The binder covers a mostly helical surface of ribosomal protein uL29 from Symbiobacterium thermophilum, where exposed hydrophobic side chains lie among polar and charged ones. It is an antibody Fv, with residues numbered sequentially along each chain.

Target sequence: MKVKEIREMSTEEIKAKVAELKEELFNLRFQLAVNNLENTARIREVRRAIAQCKTVIRERELKAQGEVKA

Starting design: VH: QVQLVQSGAEVKKPGASVKVSCKASGYTFLRHLINWVRQAPRQGLEWMGMILPLLNLARYAQKFKDRVTMTRDTSTSTVYMELSSLRSEDTAVYYCARTLAFFSPNDALAYWGQGTLVTVSS VL: DIVMTQTPLSLSVTPGQPASISCRSSESVVDDDGDNLLYWYLHKPGQPPQLLIYLASNRASGVPDRFSGSGSGTDFTLKISRVEAEDVGVYYCMQSLNLLLTFGGGTKVEIK

A model of the two together, with the target as the first chain:
């Protein structure tokens, strides 16, 4: 997932995407723990996507508060 | 309201098996881990394993992995713990417990069944 | 397996006085995100265990603020600022790193 694509989403859409990614991450972690995960790199990819989503949300919150000059 | 209701007390002979049920209600059954924890007389709490009903996958404590099987029935929202080759040391109260959160590193056991006494006569 | 060691094994406390329980793990219980995967439970006679603290320092819903958890890595503490009669029971720490749960041996708290 590219940051540019995230920035084109509404804040509500990004929050929904974070919820989906957290669900996927939980299932991946469980599969890994029981040696039932083929694509172990997916965990890092999902973590990165969540972090990117949270960064965009925080940037928008800070702009709304007038605390950050973009 | 989250509830976990367990099957009743059982008396077993050494070498037998026991299957304890845990019926869940008040939440999305498939999406939360169910753990099994036991306490023998005058002993501490001992974790036996967990099941993720969505994937029908279980993870077992090393001590029990050769004797325990955890399964679920999605149509009745019920998980089962079966312990085989019973010994007198397996006499304990067996609890099922659900985690606090669905998709979090938070594995806190927030909701507990009432417990099931299993007695293994020596 | 990660071994959890609780001290003391038992406490006898005058009502209204503080209590402190230590839990030490044989290795770090911090996950890749920096969270301390450490939990505290109270097991009262005749009841299932009750969650008190999750992720080292967060009180579970309905738990009085006289209970607090602290610590990180391998060394954790549960404090009760003023022990009440209803706090009697056995306290357990638990860790969940890699979804392999282990409990401490328990600390019995009594009123004297």
């Amino acid at each position: 997932m590219k940051v540019k694509e995230i920035r084109e989403m509404s804040t509500e859409e990004i929050k929904a995407k974070v919820a989906e990614l957290k669900e996927e991450l939980f299932n991946l972690r469980f599969q890994l723990a029981v040696n039932n995960l083929e694509n172990t790199a997916r965990i890092r990819e999902v973590r990165r996507a969540i972090a990117q989503c949270k960064t965009v949300i925080r940037e928008r919150e800070l702009k709304a508060q007038g605390e950050v000059k973009a | 309201q989250v509830q976990l209701v367990q099957s009743g007390a059982e008396v077993k002979k050494p070498g037998a098996s026991v299957k304890v049920s845990c019926k869940a209600s008040g939440y999305t059954f498939l999406r939360h881990l169910i753990n099994w924890v036991r306490q023998a007389p005058r002993q501490g709490l001992e974790w036996m394993g967990m099941i993720l009903p969505l994937l029908n996958l279980a993870r077992y404590a090393q001590k029990f992995k050769d004797r325990v099987t955890m399964t679920r029935d999605t149509s009745t929202s019920t998980v089962y713990m079966e312990l085989s080759s019973l010994r007198s040391e397996d006499t304990a109260v067996y609890y099922c417990a659900r985690t606090l959160a669905f998709f979090s590193p938070n594995d806190a056991l927030a909701y507990w069944g009432q417990g099931t006494l299993v007695t293994v006569s020596s | 397996d990660i071994v959890m060691t609780q001290t003391p094994l038992s406490l006898s406390v005058t009502p209204g006085q503080p209590a402190s329980i230590s839990c030490r793990s044989s290795e770090s219980v911090v996950d890749d995100d920096g969270d301390n995967l450490l939990y505290w439970y109270l097991h009262k006679p005749g009841q299932p265990p009750q969650l008190l603290i999750y992720l080292a320092s967060n009180r579970a819903s309905g738990v009085p603020d006289r209970f607090s958890g602290s610590g990180s890595g391998t060394d954790f503490t549960l404090k009760i600022s003023r022990v009440e009669a209803e706090d009697v029971g056995v306290y357990y720490c638990m860790q969940s790193l890699n979804l392999l749960l282990t409990f401490g041996g328990g600390t019995k708290v009594e009123i004297k």

All structures and outcomes here are computed predictions about the interface, not measurements. Each variant is built on and compared with the reference, the best design so far.

## Heavy-chain R31W

Does R31W, in CDR-H1, make binding tighter or looser? Looser, the prediction says. Arg31 forms a salt bridge with target Glu23, whereas the tryptophan variant cannot be placed reliably. A bulky, uncharged ring may be a poor match for this acidic spot.

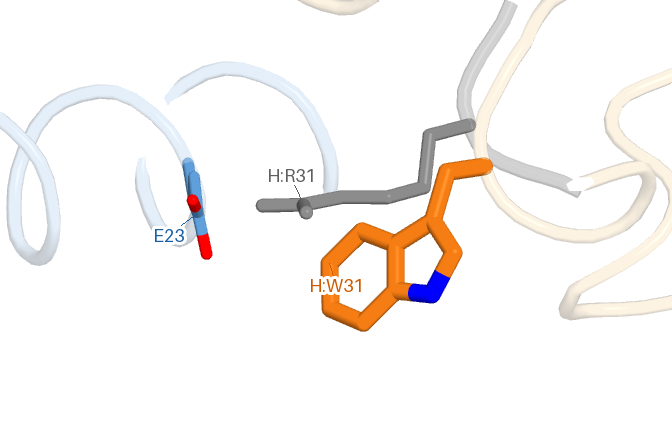
Heavy-chain R31W beside target Glu23, with the old side chain gray, the new one orange and the target blue. Throughout, dashed lines are the polar contacts of just the one model drawn; the discussion ignores those that don't recur across predictions.

## Light-chain D33Y

Does D33Y, in CDR-L1, give the target a stronger partner? No, a weaker one is predicted. Asp33 only grazes target Arg47, and the tyrosine variant's pose is uncertain. Losing a negative charge near a basic residue is a plausible cause.

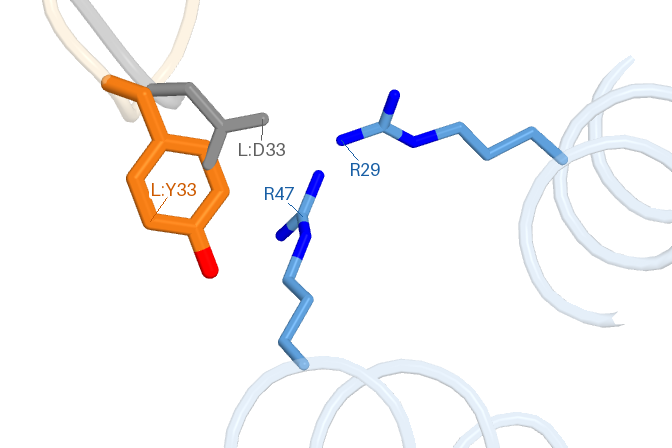
Light-chain D33Y, laid onto the reference's pose, with target Arg29 and Arg47.

## Heavy-chain F102P

Does F102P, in CDR-H3, improve or worsen binding? It greatly improves predicted binding, and this variant becomes the reference. Phe102 rests against target Glu23, while Pro102 makes no lasting target contact. Elsewhere, heavy-chain Leu55 now meets target Asn27. Proline restricts the backbone and may hold the loop in a better shape, and removing a greasy ring from beside an acid may also help.

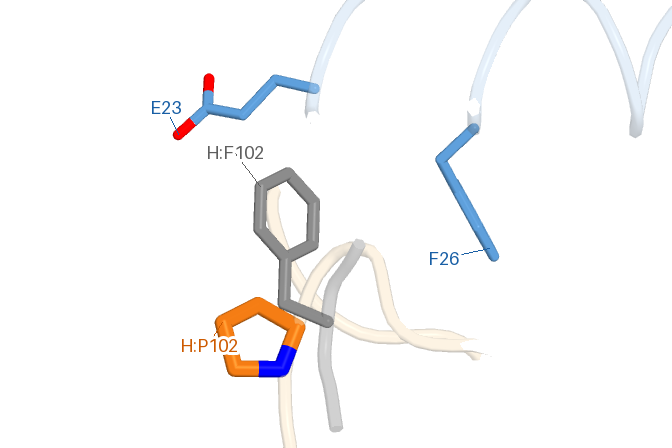
Heavy-chain F102P with target Glu23 and Phe26.

## Heavy-chain D107L

Should you prioritize D107L, also in CDR-H3? Yes, computed binding rises, and the edit joins F102P in the reference. Neither side chain touches the target consistently here, so the effect looks indirect. Light-chain Asp32 gains a salt bridge with target Arg29, and light-chain Leu99 reaches target Phe26 as heavy-chain Leu52 leaves it. Removing a charge near the hydrophobic patch may let the surrounding loops settle better.

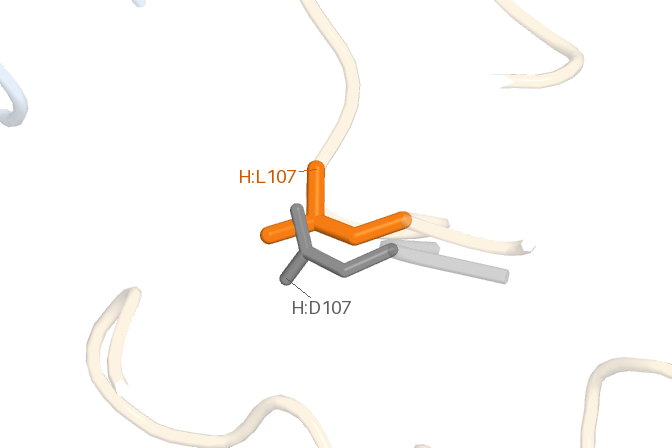
Heavy-chain D107L, with no target residue close enough to draw.

## Heavy-chain S104Y

Does S104Y, in CDR-H3, tighten or loosen the grip? The modelled grip is far looser. Ser104 just brushes target Phe26, while tyrosine lies against both Phe26 and Arg29. Despite some gains elsewhere, heavy-chain Phe103 loses target Asn27, light-chain Leu99 loses target Phe26, and the bridge from light-chain Asp32 to target Arg29 breaks. The large ring seems to displace its neighbors.

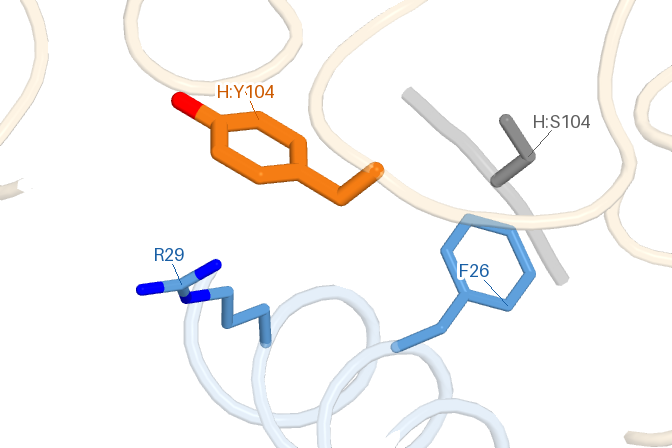
Heavy-chain S104Y with target Phe26 and Arg29.

## Heavy-chain P105M

Would P105M, next along the loop, make a stronger partner? No, an equivalent one is expected. Pro105 hardly reaches target Phe26, whereas methionine contacts both Phe26 and Arg29. Light-chain Leu99 and Asp32 lose their hold on those same residues, so gains and losses may cancel.

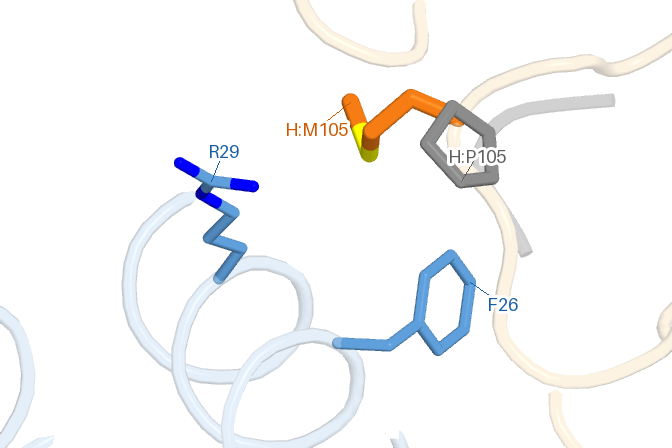
Heavy-chain P105M with target Phe26 and Arg29.

## Heavy-chain S104M

Does S104M help or harm binding? It harms predicted binding. Methionine touches target Phe26 as faintly as serine does, yet heavy-chain Phe103 and light-chain Asp32 and Leu99 lose the same contacts as with tyrosine. This suggests that position 104 has little room.

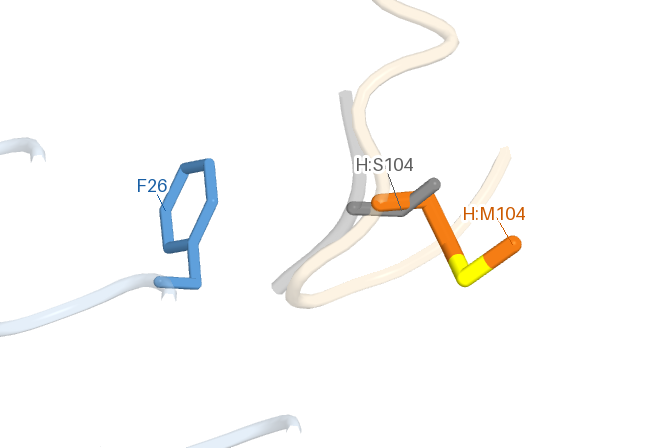
Heavy-chain S104M with target Phe26.

## Light-chain L99I

Does L99I, in CDR-L3, deserve priority? Not particularly, as computed binding is about unchanged. Isoleucine keeps leucine's hydrophobic contacts with target Phe26 and Phe30 and also reaches Arg29. Other contacts form, but heavy-chain Leu55 loses target Asn27. The reference keeps leucine.

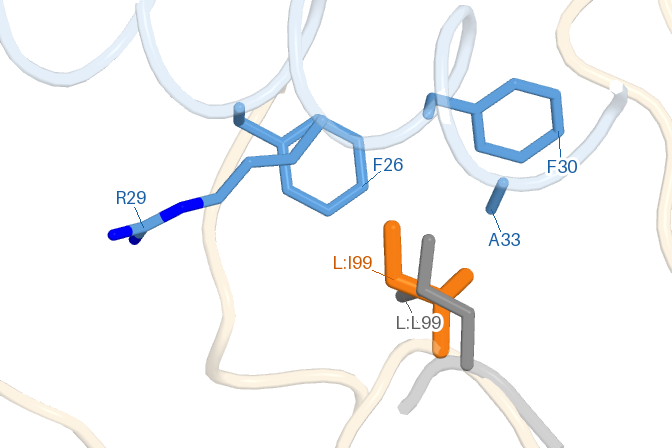
Light-chain L99I with target Phe26, Arg29, Phe30 and Ala33.

## Heavy-chain L57I

Does the L57I variant bind more tightly or more loosely? Neither; it is predicted to bind about as well. In CDR-H2, Leu57 lies across target Phe30, Gln31, Val34 and Asn36. Isoleucine keeps all but Asn36, apparently preserving the hydrophobic cover that matters.

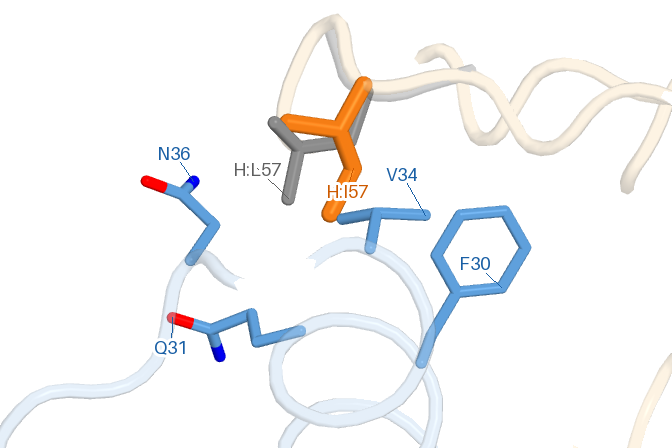
Heavy-chain L57I with target Phe30, Gln31, Val34 and Asn36.

## Heavy-chain S104T

Does S104T offer the target a stronger partner? No, a comparable one in the prediction. Threonine skims target Phe26 just as serine does, and the surrounding contacts survive. A small hydroxyl-bearing side chain seems to fit where tyrosine and methionine do not.

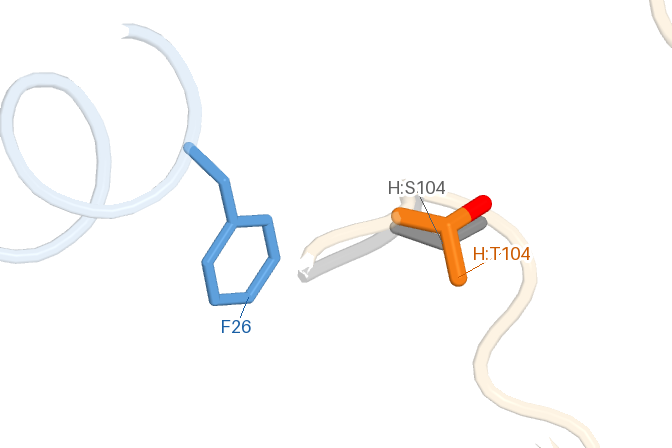
Heavy-chain S104T with target Phe26.

## Heavy-chain R31K

Does R31K improve or worsen binding? Neither; its computed effect looks neutral. Lysine gives up arginine's salt bridge with target Glu23 and finds no stable replacement. The bridge itself therefore appears dispensable, and tryptophan's setback more likely reflects bulk or the loss of positive charge.

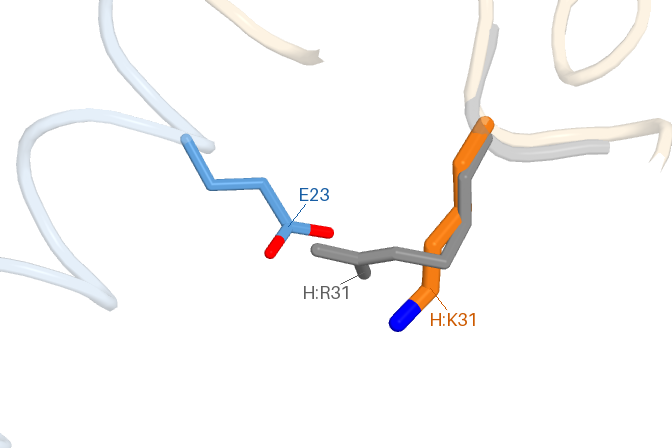
Heavy-chain R31K with target Glu23.

## Heavy-chain P105L

Should P105L move up your list of binders to make? There is no particular reason, since expected binding stays level. Leucine turns proline's glancing touch on target Phe26 into fuller contact. As with methionine, extra hydrophobic contact from this position brings no evident benefit.

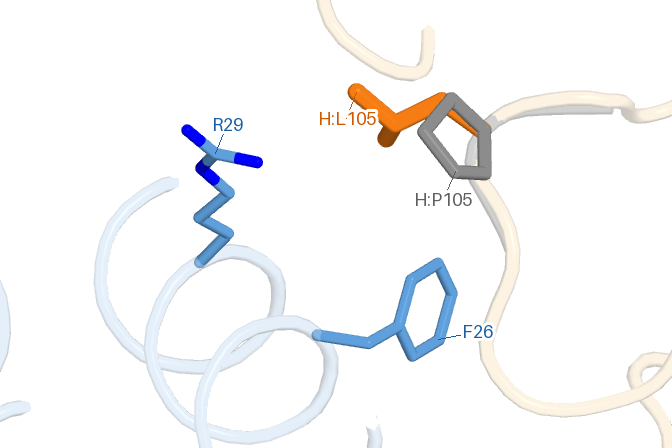
Heavy-chain P105L with target Phe26 and Arg29.

## Heavy-chain L33W

Is binding tighter or looser with L33W, in CDR-H1? Much looser, as modelled. Both side chains sit against target Phe26 and Phe30. With tryptophan, CDR-H3 gains contact with target Phe26, but heavy-chain Leu55 and Leu57 lose target Asn27 and Gln31, respectively. The larger ring may crowd the center of the interface and shift CDR-H2.

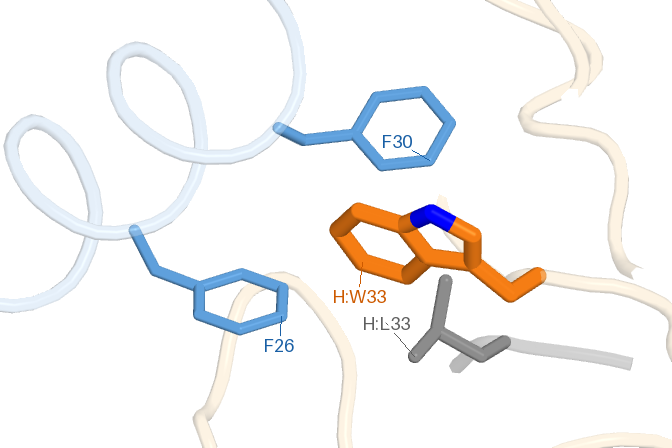
Heavy-chain L33W with target Phe26 and Phe30.

## Heavy-chain L52N

Does L52N, in CDR-H2, make a stronger partner? Yes, a stronger one is predicted, and it becomes the reference. Asparagine keeps leucine's contact with target Phe30 and adds a hydrogen bond to target Asn27, which leucine's side chain cannot make. That polar pairing plausibly explains the gain. New contacts elsewhere may contribute: heavy-chain Leu55 meets target Phe30, heavy-chain Leu107 meets target Phe26, and light-chain Asp33 forms a salt bridge with target Lys22.

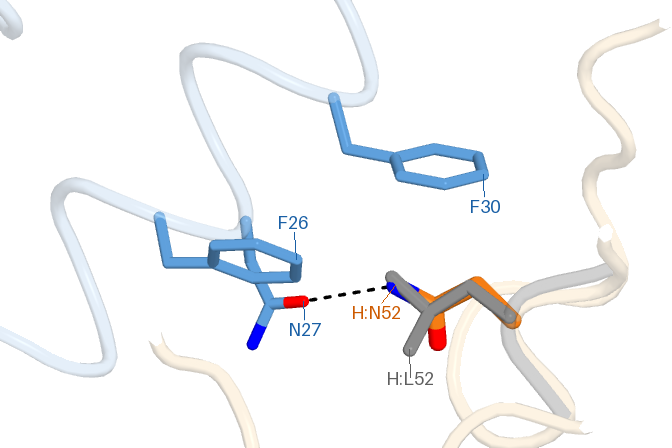
Heavy-chain L52N with target Phe26, Asn27 and Phe30.

## Heavy-chain L107M

Is L107M better or worse for binding? Neither, by the prediction, so leucine stays. Both hydrophobic side chains lean on target Phe26. Light-chain Asp33 loses its salt bridges with target Lys22 and Lys54 at no apparent cost.

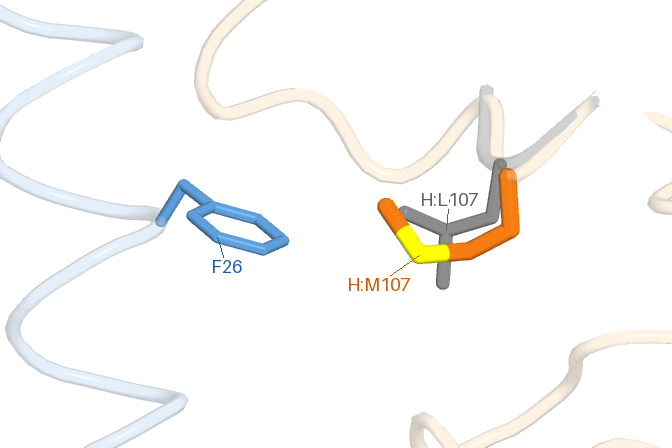
Heavy-chain L107M with target Phe26.

## What the target wants

The best design overall carries heavy-chain L52N/F102P/D107L and is predicted to bind far better than the start, with a confidently modelled interface.

Final design: VH: QVQLVQSGAEVKKPGASVKVSCKASGYTFLRHLINWVRQAPRQGLEWMGMINPLLNLARYAQKFKDRVTMTRDTSTSTVYMELSSLRSEDTAVYYCARTLAPFSPNLALAYWGQGTLVTVSS VL: DIVMTQTPLSLSVTPGQPASISCRSSESVVDDDGDNLLYWYLHKPGQPPQLLIYLASNRASGVPDRFSGSGSGTDFTLKISRVEAEDVGVYYCMQSLNLLLTFGGGTKVEIK

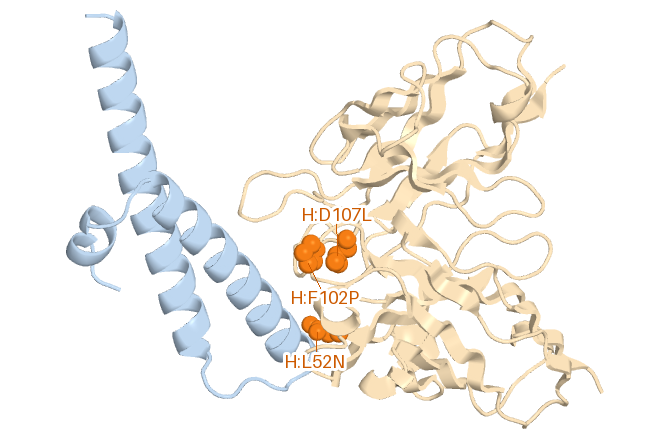
The whole final complex, with the target pale blue, the binder pale orange and the side chains of heavy-chain L52N/F102P/D107L as orange spheres.

The predictions favor a hydrophobic cradle around target Phe26 and Phe30, built from heavy-chain Leu33, Met50, Leu55, Leu57, Phe103 and Leu107 and light-chain Leu99. Similarly sized replacements are tolerated at heavy-chain 57 and 107 and light-chain 99. In the heavy chain, they also favor asparagine at 52 to pair with target Asn27, proline at 102, and a small serine or threonine at 104, while 105 accepts proline, leucine or methionine.

Around the rim, the favored design places a positive heavy-chain residue 31 near target Glu23, and heavy-chain Arg59 hydrogen-bonds to the backbone of target Ala33. Light-chain Asp32 pairs with target Arg29 and Arg47, and light-chain Asp33 with target Lys22 and Lys54, though not every bridge seems necessary.

The predictions argue against tryptophan at heavy-chain 31 or 33, phenylalanine at 102, large side chains at 104 and aspartate at 107, as well as tyrosine at light-chain 33.